# Sequence changes in a minibinder against the RNase P protein

The starting design was a helical minibinder of 94 residues, modelled with its fourth helix lying across strands and a neighbouring helix of the target, the protein component of bacterial ribonuclease P. All structures were computer-generated, and effects on binding were predicted from them, not measured.

Target sequence: MLPRGNRLTSKRDFERVKQKGTLFNKGSIGLSVYNRGDQKPTRVGIIVSLKVSKKAVDRNKIKRMIRESIRRKLDSFKKGYDIVFLTKTSIIDKDSKSVDGNIANLLERGGLVEK

Starting binder sequence: MSFKELLKSLAELLRAAKSGKPAEELLKVLRAMKKNRDDYDSKAFLAAALIGLSIANQSKDPEVKSLALEVYSIAKFWHEAGSAYEEEIRKRRR

Predicted starting complex, target first:
Amino acid sequence: MLPRGNRLTSKRDFERVKQKGTLFNKGSIGLSVYNRGDQKPTRVGIIVSLKVSKKAVDRNKIKRMIRESIRRKLDSFKKGYDIVFLTKTSIIDKDSKSVDGNIANLLERGGLVEK
Amino acid sequence: MSFKELLKSLAELLRAAKSGKPAEELLKVLRAMKKNRDDYDSKAFLAAALIGLSIANQSKDPEVKSLALEVYSIAKFWHEAGSAYEEEIRKRRR
């Protein structure tokens, strides 16, 4: 799991990222990025639709795969953002290496990581 | 300019030869979909996807076809994501 300070949790905060976030997608993954404008830790939400699989086991496996990719990159994250990852149904067929590369691409384009 | 205003511009492009610059208009829509938008709307993304697909199917210009397919792909993704996003928000308390 991600550290507690890096988790996006509240309904209001998810709505704000939905309404005001800047949108990126690569492969089977989308990212919405909202700049809070403060110096607090960046918070991350992950949404895996029921359309990907009706089985919670499958959705939790996908969430874990995304979470681990983010966990490895947390030290390079800029502060002050709320971000939400979303998936297409095709994510069910992707391996962790492909997912990791797409997440890296999205984080760079979203301005979340330093080069 | 709002996302809905950009959709009107694309719809006009699709229906008429009003502009000789379809690639430029498609790039404007792509940029608009990637900015913060107060008017985010799942139905607006569906409309953009349908317009993008229609332009791609009708165009003989490879650049225009490629950009229109990109509009379709991004808009379709965020139309679908809007539904999943709404479900996730509904599940959360507060």

Along binder helix 4, F77, W78, A81 and Y85 gathered around L86 on the target's strands. Farther along, binder E88, I89 and R92 rested against target F14. Target K18 formed a salt bridge with binder E86 and also touched binder Y85 and the loop residue Y40.

Each trial changed one binder residue in the parent sequence, meaning the best design up to that point, and was judged against it.

## Trial 1: F77Y

F77Y decreased predicted affinity sharply. In helix 4, F77 had nestled against target N25, G30, L86 and K88, but the variant could not be placed reliably on the target. Tyrosine adds only a hydroxyl, so the site may have lacked room or a hydrogen-bond partner for it.

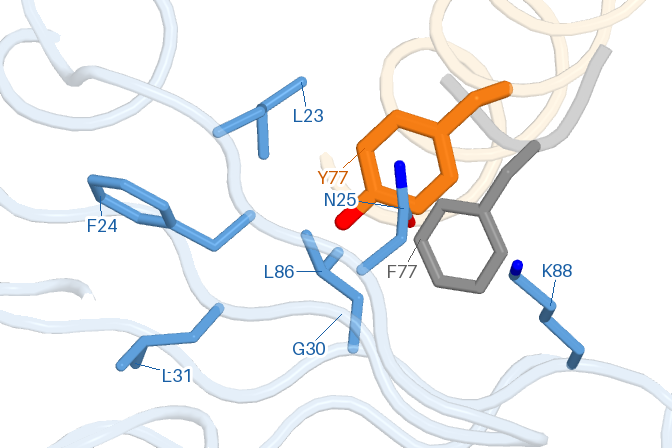
F77Y near target N25, G30, L86 and K88, with the old side chain gray, the new one orange and target residues blue. Only one of the repeated predictions is pictured each time, with dashes for its possible hydrogen bonds; the text counts only contacts that most of the models share.

## Trial 2: Y85E

With Y85E, the modelled interaction became much weaker. This helix 4 tyrosine had bridged F14 and K18 on the target's helix and I47, V84 and L86 on its strands. No dependable binding arrangement emerged with glutamate, probably because a broad ring gave way to a charge in a largely nonpolar patch.

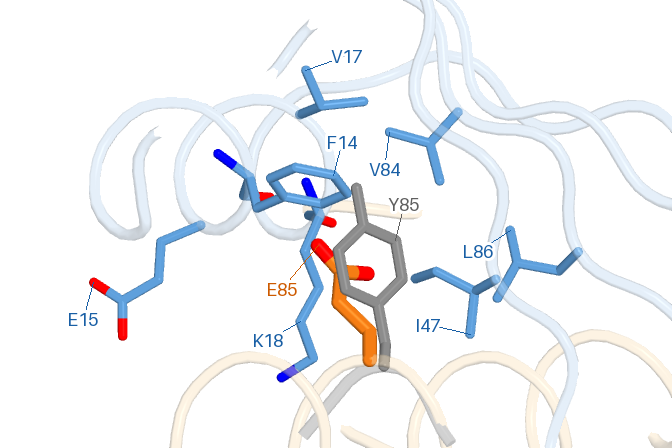
Y85E laid onto the earlier design's pose, with target F14, K18, I47, V84 and L86.

## Trial 3: E88L

E88L, also in helix 4, was expected to hurt binding. Leucine touched target F14 and I47 just as glutamate had. Elsewhere, binder S73 and S83 gained hydrogen bonds to target N25 and K51, respectively, while binder I89 lost contact with target F14. That loss may have outweighed any benefit of a more hydrophobic side chain.

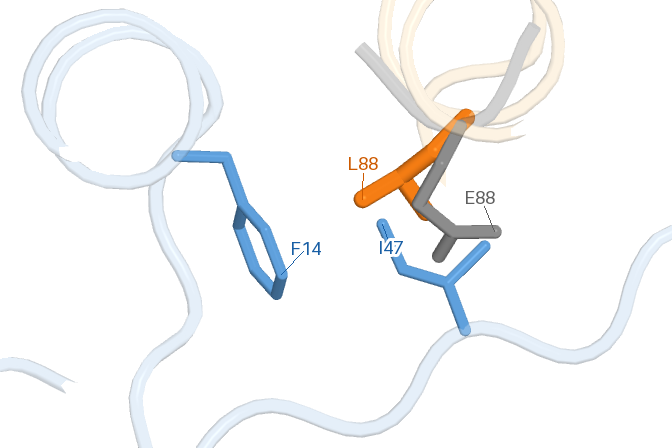
E88L beside target F14 and I47.

## Trial 4: R37Q

Predicted affinity decreased with R37Q. This loop arginine had only grazed target K20, and glutamine made similarly faint contact with target Q19. The change removed a positive charge near a lysine, which might have seemed helpful, and the contacts did not explain the result.

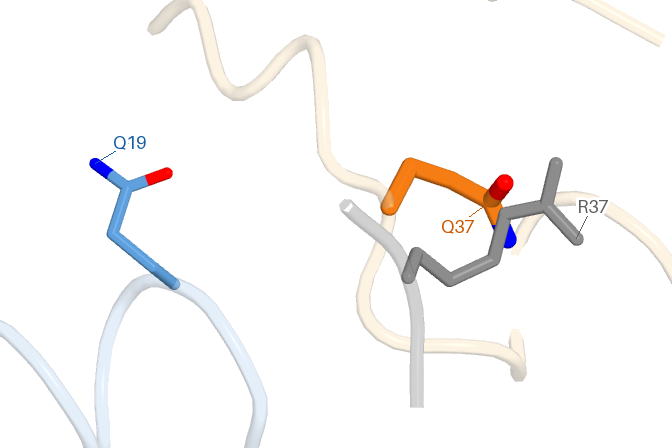
R37Q near target Q19.

## Trial 5: E87M

E87M left predicted affinity essentially unchanged and was not kept. From helix 4, glutamate had brushed target S49 and L50, and methionine brushed only L50. New contacts elsewhere, from binder S73 to target N25 and binder I89 to target K18, brought no net benefit. Position 87 appeared peripheral enough to accept either side chain.

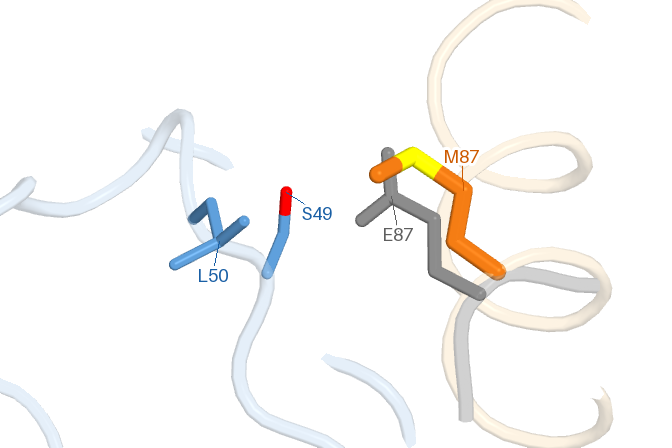
E87M with target S49 and L50.

## Trial 6: F45L

The modelled interaction weakened with F45L. In helix 3, phenylalanine had just reached target L23, whereas leucine made no consistent contact with the target. The ring may have supplied useful reach or supported the binder's own packing.

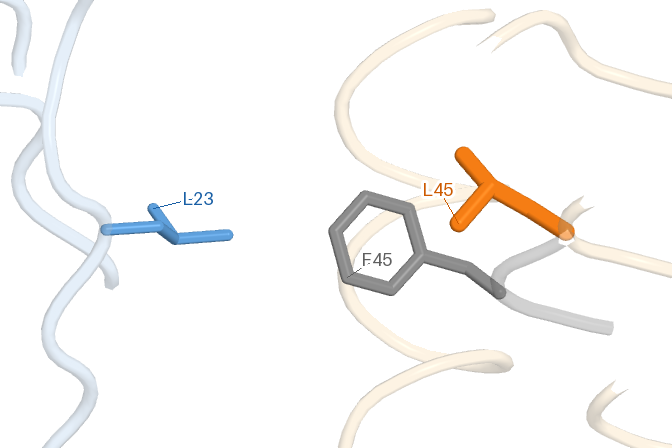
F45L near target L23.

## Trial 7: K34Y

K34Y was expected to hurt binding badly. The helix 2 lysine had sat near target R109, a potentially repulsive pairing. Tyrosine removed that charge, yet the variant's position on the target became uncertain, suggesting that a bulky ring cost more than the relief was worth.

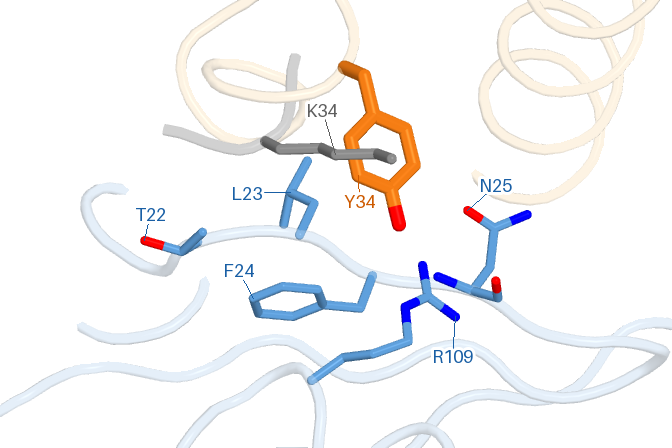
K34Y laid onto the earlier design's pose, with target L23, F24 and R109.

## Trial 8: Y40F

Y40F increased predicted affinity, and the variant became the parent sequence. The loop's ring still lay against target K18, whose long hydrocarbon stem suits an aromatic face. Nearby, binder R37 gained a hydrogen bond to the backbone of target G21 and contact with target L23. Removing the hydroxyl may have let the loop settle more favorably.

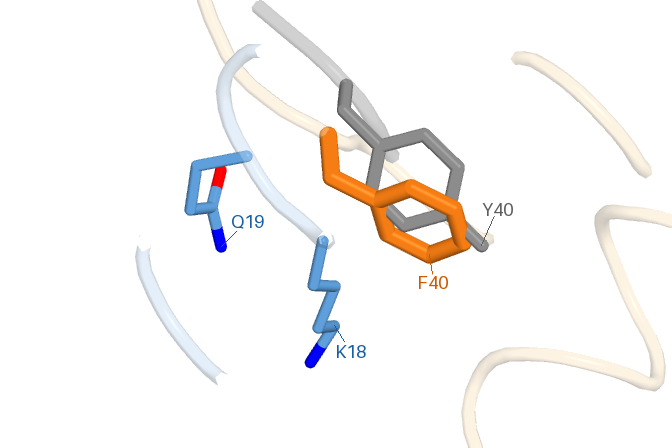
Y40F beside target K18 and Q19.

## Trial 9: F40L

F40L weakened the modelled interaction. Leucine did not maintain the ring's contact with target K18, and hydrogen bonds from binder K34 and R37 to the target backbone at L23 and G21 disappeared. Hydrophobicity alone seemed insufficient, and the loop probably depended on the ring's reach and flat shape.

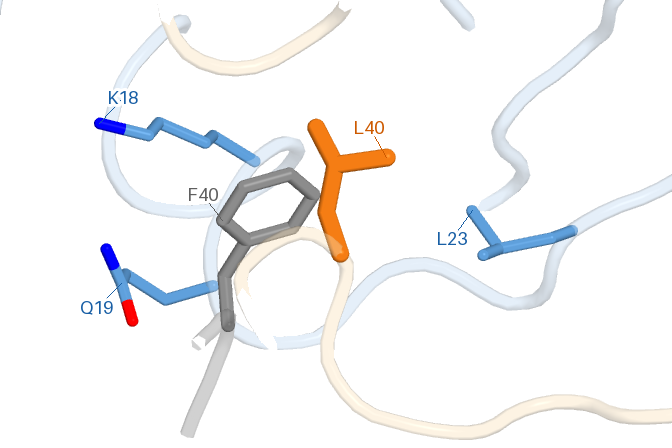
F40L with target K18, Q19 and L23.

## Trial 10: K34Y

K34Y, now tried alongside F40, caused a large decrease in predicted affinity. In this parent sequence, the backbone of K34 had hydrogen-bonded to that of target L23. Tyrosine held no lasting contact, and binder R37 lost both its hydrogen bond to the target K18 backbone and its contact with target L23. The ring may have displaced helix 2 and the following loop.

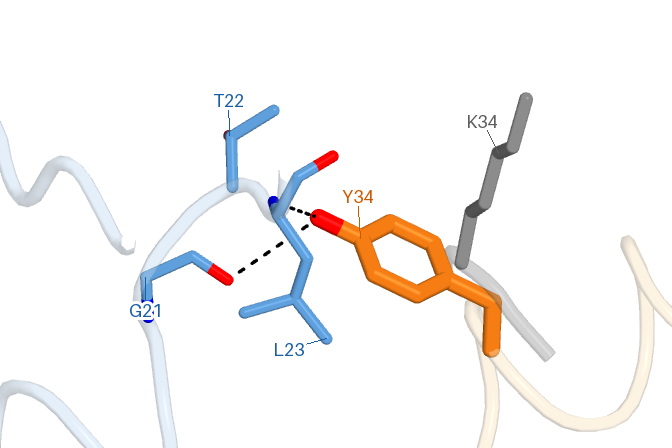
K34Y with the old binder laid onto the new pose, near target G21, T22 and L23.

## Trial 11: A84T

A84T was expected to hurt binding. The helix 4 alanine had made only light contact with target I47, S49 and L86. Threonine pressed against S49 and L86 and hydrogen-bonded to S49. A polar group must shed water to enter an interface, and the new bond may not have repaid that cost.

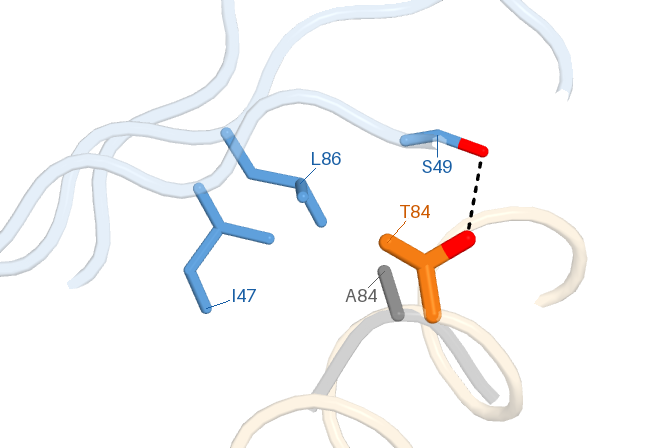
A84T among target I47, S49 and L86.

## Trial 12: I74L

Predicted affinity fell with I74L. Isoleucine in helix 4 had skimmed target N25, while leucine rested against target L23 and F24. The two are the same size but branch at different carbons, so shape may have mattered, although the fuller contact offered no clear reason for the decline.

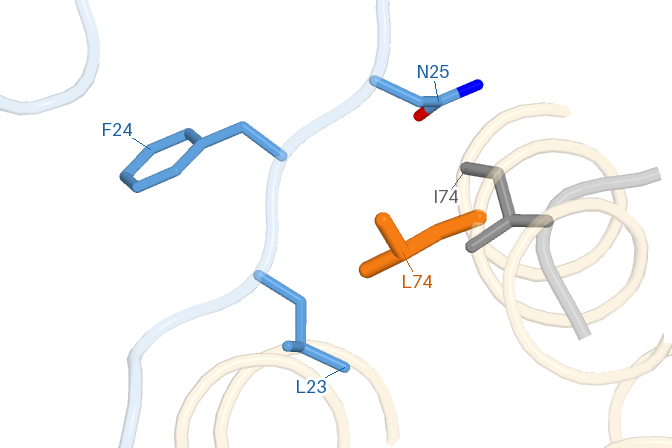
I74L beside target L23, F24 and N25.

## Trial 13: R92H

R92H made the modelled interaction far weaker. In the loop after helix 4, histidine preserved arginine's hydrogen bond to the target T9 backbone and its contacts with target K11 and F14, and it also lay against T9. Farther away, binder R37 lost contact with target L23. These modest differences did not account for so large an effect.

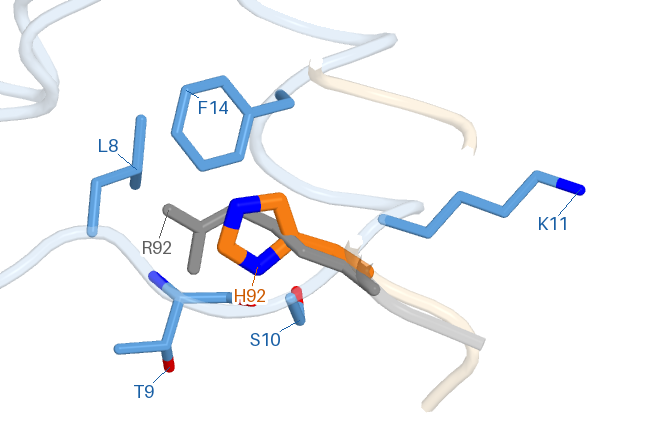
R92H with target T9, K11 and F14.

## Trial 14: K34T

K34T was expected to help binding and joined Y40F in the parent sequence. The backbone hydrogen bond to target L23 was lost and threonine had no persistent target contact, but binder I74 now rested against target N25. Since tyrosine had also lost that bond, with the opposite outcome, the benefit was probably indirect, perhaps because a compact side chain let the binder seat better.

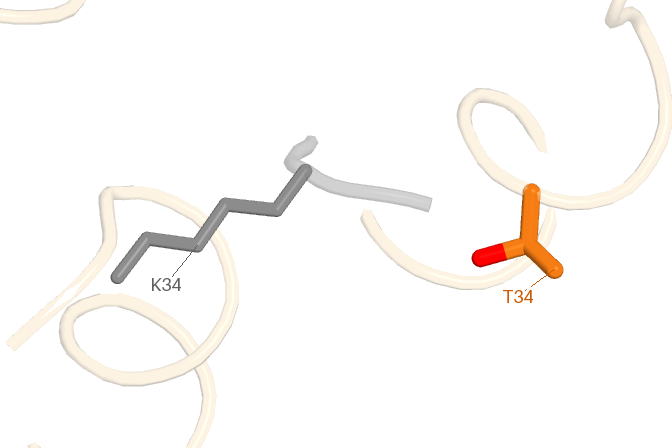
K34T with the old binder laid onto the new pose and no target residue close enough to draw.

## Trial 15: D39P

Predicted affinity dropped steeply with D39P. The loop aspartate had scarcely reached target Q19, whereas proline lay against K18 and Q19, and binder D38 gained a salt bridge to target K18. Binder S73 and F77 gained contacts with target N25, but binder I74 lost its contact there and W78 its hydrogen bond. Binder F77 also left target T87. Proline's constrained backbone may have reshaped the loop and shifted helix 4.

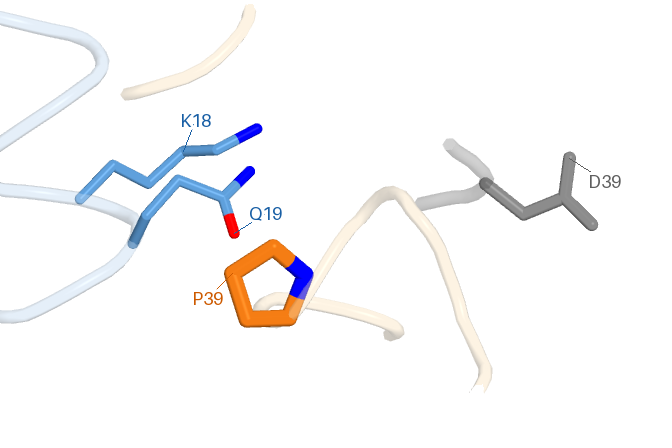
D39P with the old binder laid onto the new pose, beside target K18 and Q19.

## Trial 16: F40Q

F40Q greatly weakened the modelled interaction. Flexible, polar glutamine lost the ring's contact with target K18, and a new backbone hydrogen bond between binder R37 and target L23 did not compensate. Together with the tyrosine and leucine results, this suggested that the loop position favored a nonpolar aromatic ring.

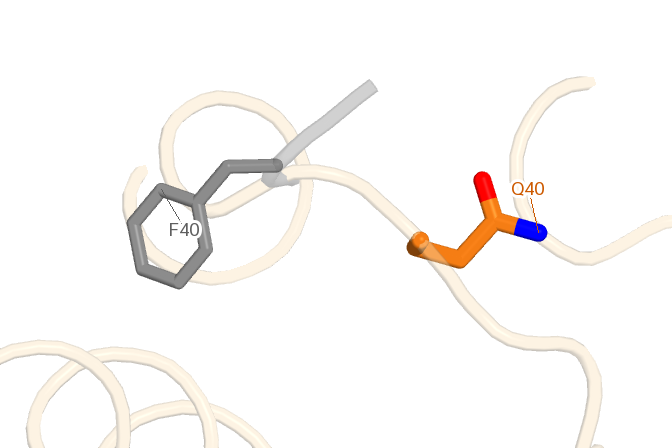
F40Q with the old binder laid onto the new pose and no target residue near enough to show.

## Trial 17: F45W

F45W was expected to hurt binding severely. Both rings lay against target L23 from helix 3, so the contacts left the result unexplained. As the smaller leucine had also fared worse, the space may have been closely matched to phenylalanine.

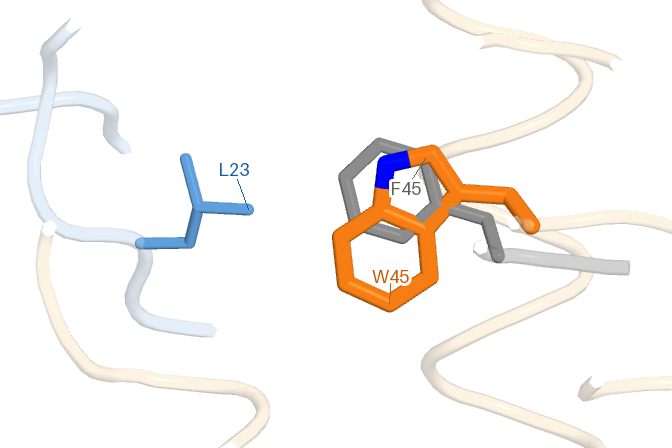
F45W beside target L23.

## Trial 18: M33A

M33A decreased predicted affinity. Neither methionine nor alanine made regular contact with the target from this helix 2 position. Shortening the side chain might have loosened the binder's internal packing, but the interface gave no direct explanation.

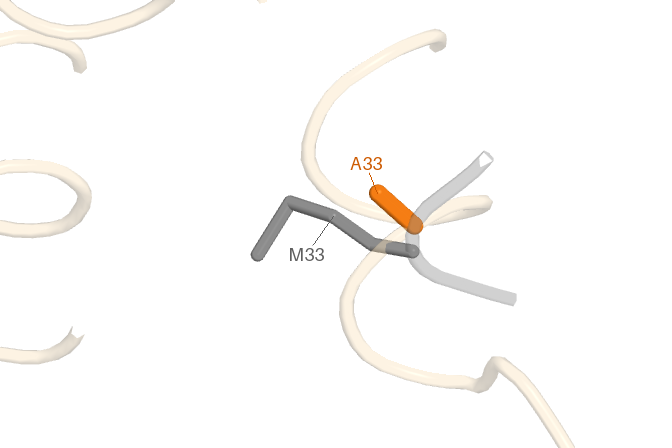
M33A with the old binder laid onto the new pose and no target residue within drawing range.

## Trial 19: A84S

The modelled interaction became much weaker with A84S. Where alanine had lightly met target I47, S49 and L86, serine touched and hydrogen-bonded to S49. Binder D39 gained a salt bridge to target K18, and helix 4 contacts around target N25 and T87 rearranged as with D39P, including loss of the binder W78 hydrogen bond. Both serine and threonine had fallen short of alanine, suggesting that a hydroxyl suited this spot poorly.

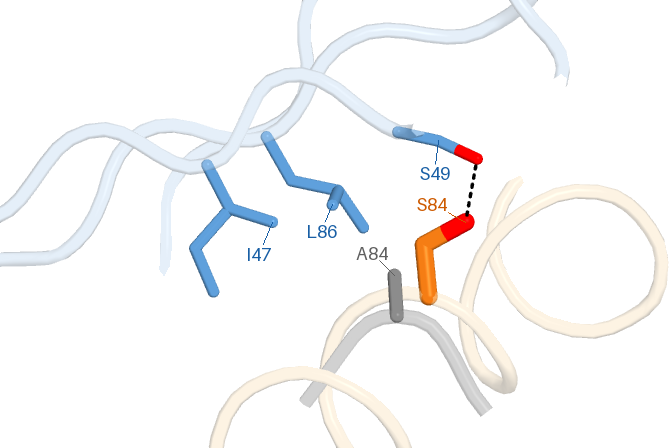
A84S among target I47, S49 and L86.

## The resulting design: K34T and Y40F

The best design carried K34T and Y40F. Its predicted affinity was far higher than that of the starting design, and its interface was modelled with confidence.

Final binder sequence: MSFKELLKSLAELLRAAKSGKPAEELLKVLRAMTKNRDDFDSKAFLAAALIGLSIANQSKDPEVKSLALEVYSIAKFWHEAGSAYEEEIRKRRR

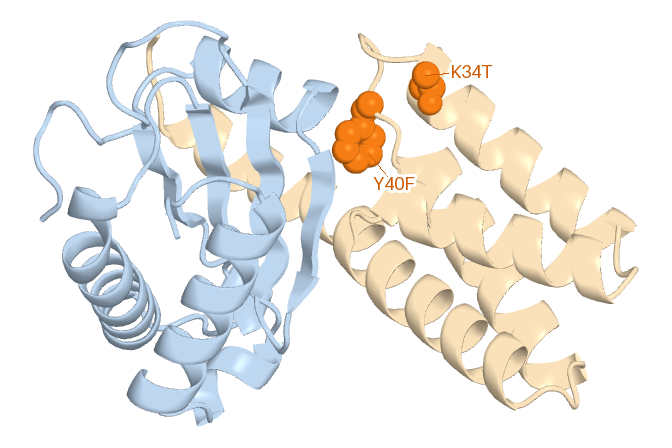
The whole final complex, with the target pale blue, the binder pale orange and the K34T and Y40F side chains as orange spheres.

## What the target wanted from a binder

The predictions favored a helix laying aromatic side chains across the target's strands. Binder F77, W78 and Y85 all met target L86, with W78 also hydrogen-bonding to target N25 and Y85 reaching target K18, I47 and V84. Binder E86 paired with target K18, while binder E88, I89 and R92 covered target F14. Of these, F77, Y85, E88 and R92 each outperformed the one replacement tried, whereas the roles of W78, E86 and I89 rested on contacts alone.

Elsewhere on the binder, the predictions favored phenylalanine at position 40 against target K18 and at position 45 against target L23, along with compact threonine at 34. They also favored keeping isoleucine at 74 and small, nonpolar alanine at 84, while position 87 tolerated methionine.

The binder changes to avoid, by these predictions, included a hydroxyl at 77 or 84, glutamate at 85, histidine at 92, tyrosine at 34, proline at 39 and loss of the ring at 40. Extra contacts did not reliably raise predicted affinity, and replacing binder residues with little or no target contact at the time, such as M33 and R37, could still lower it.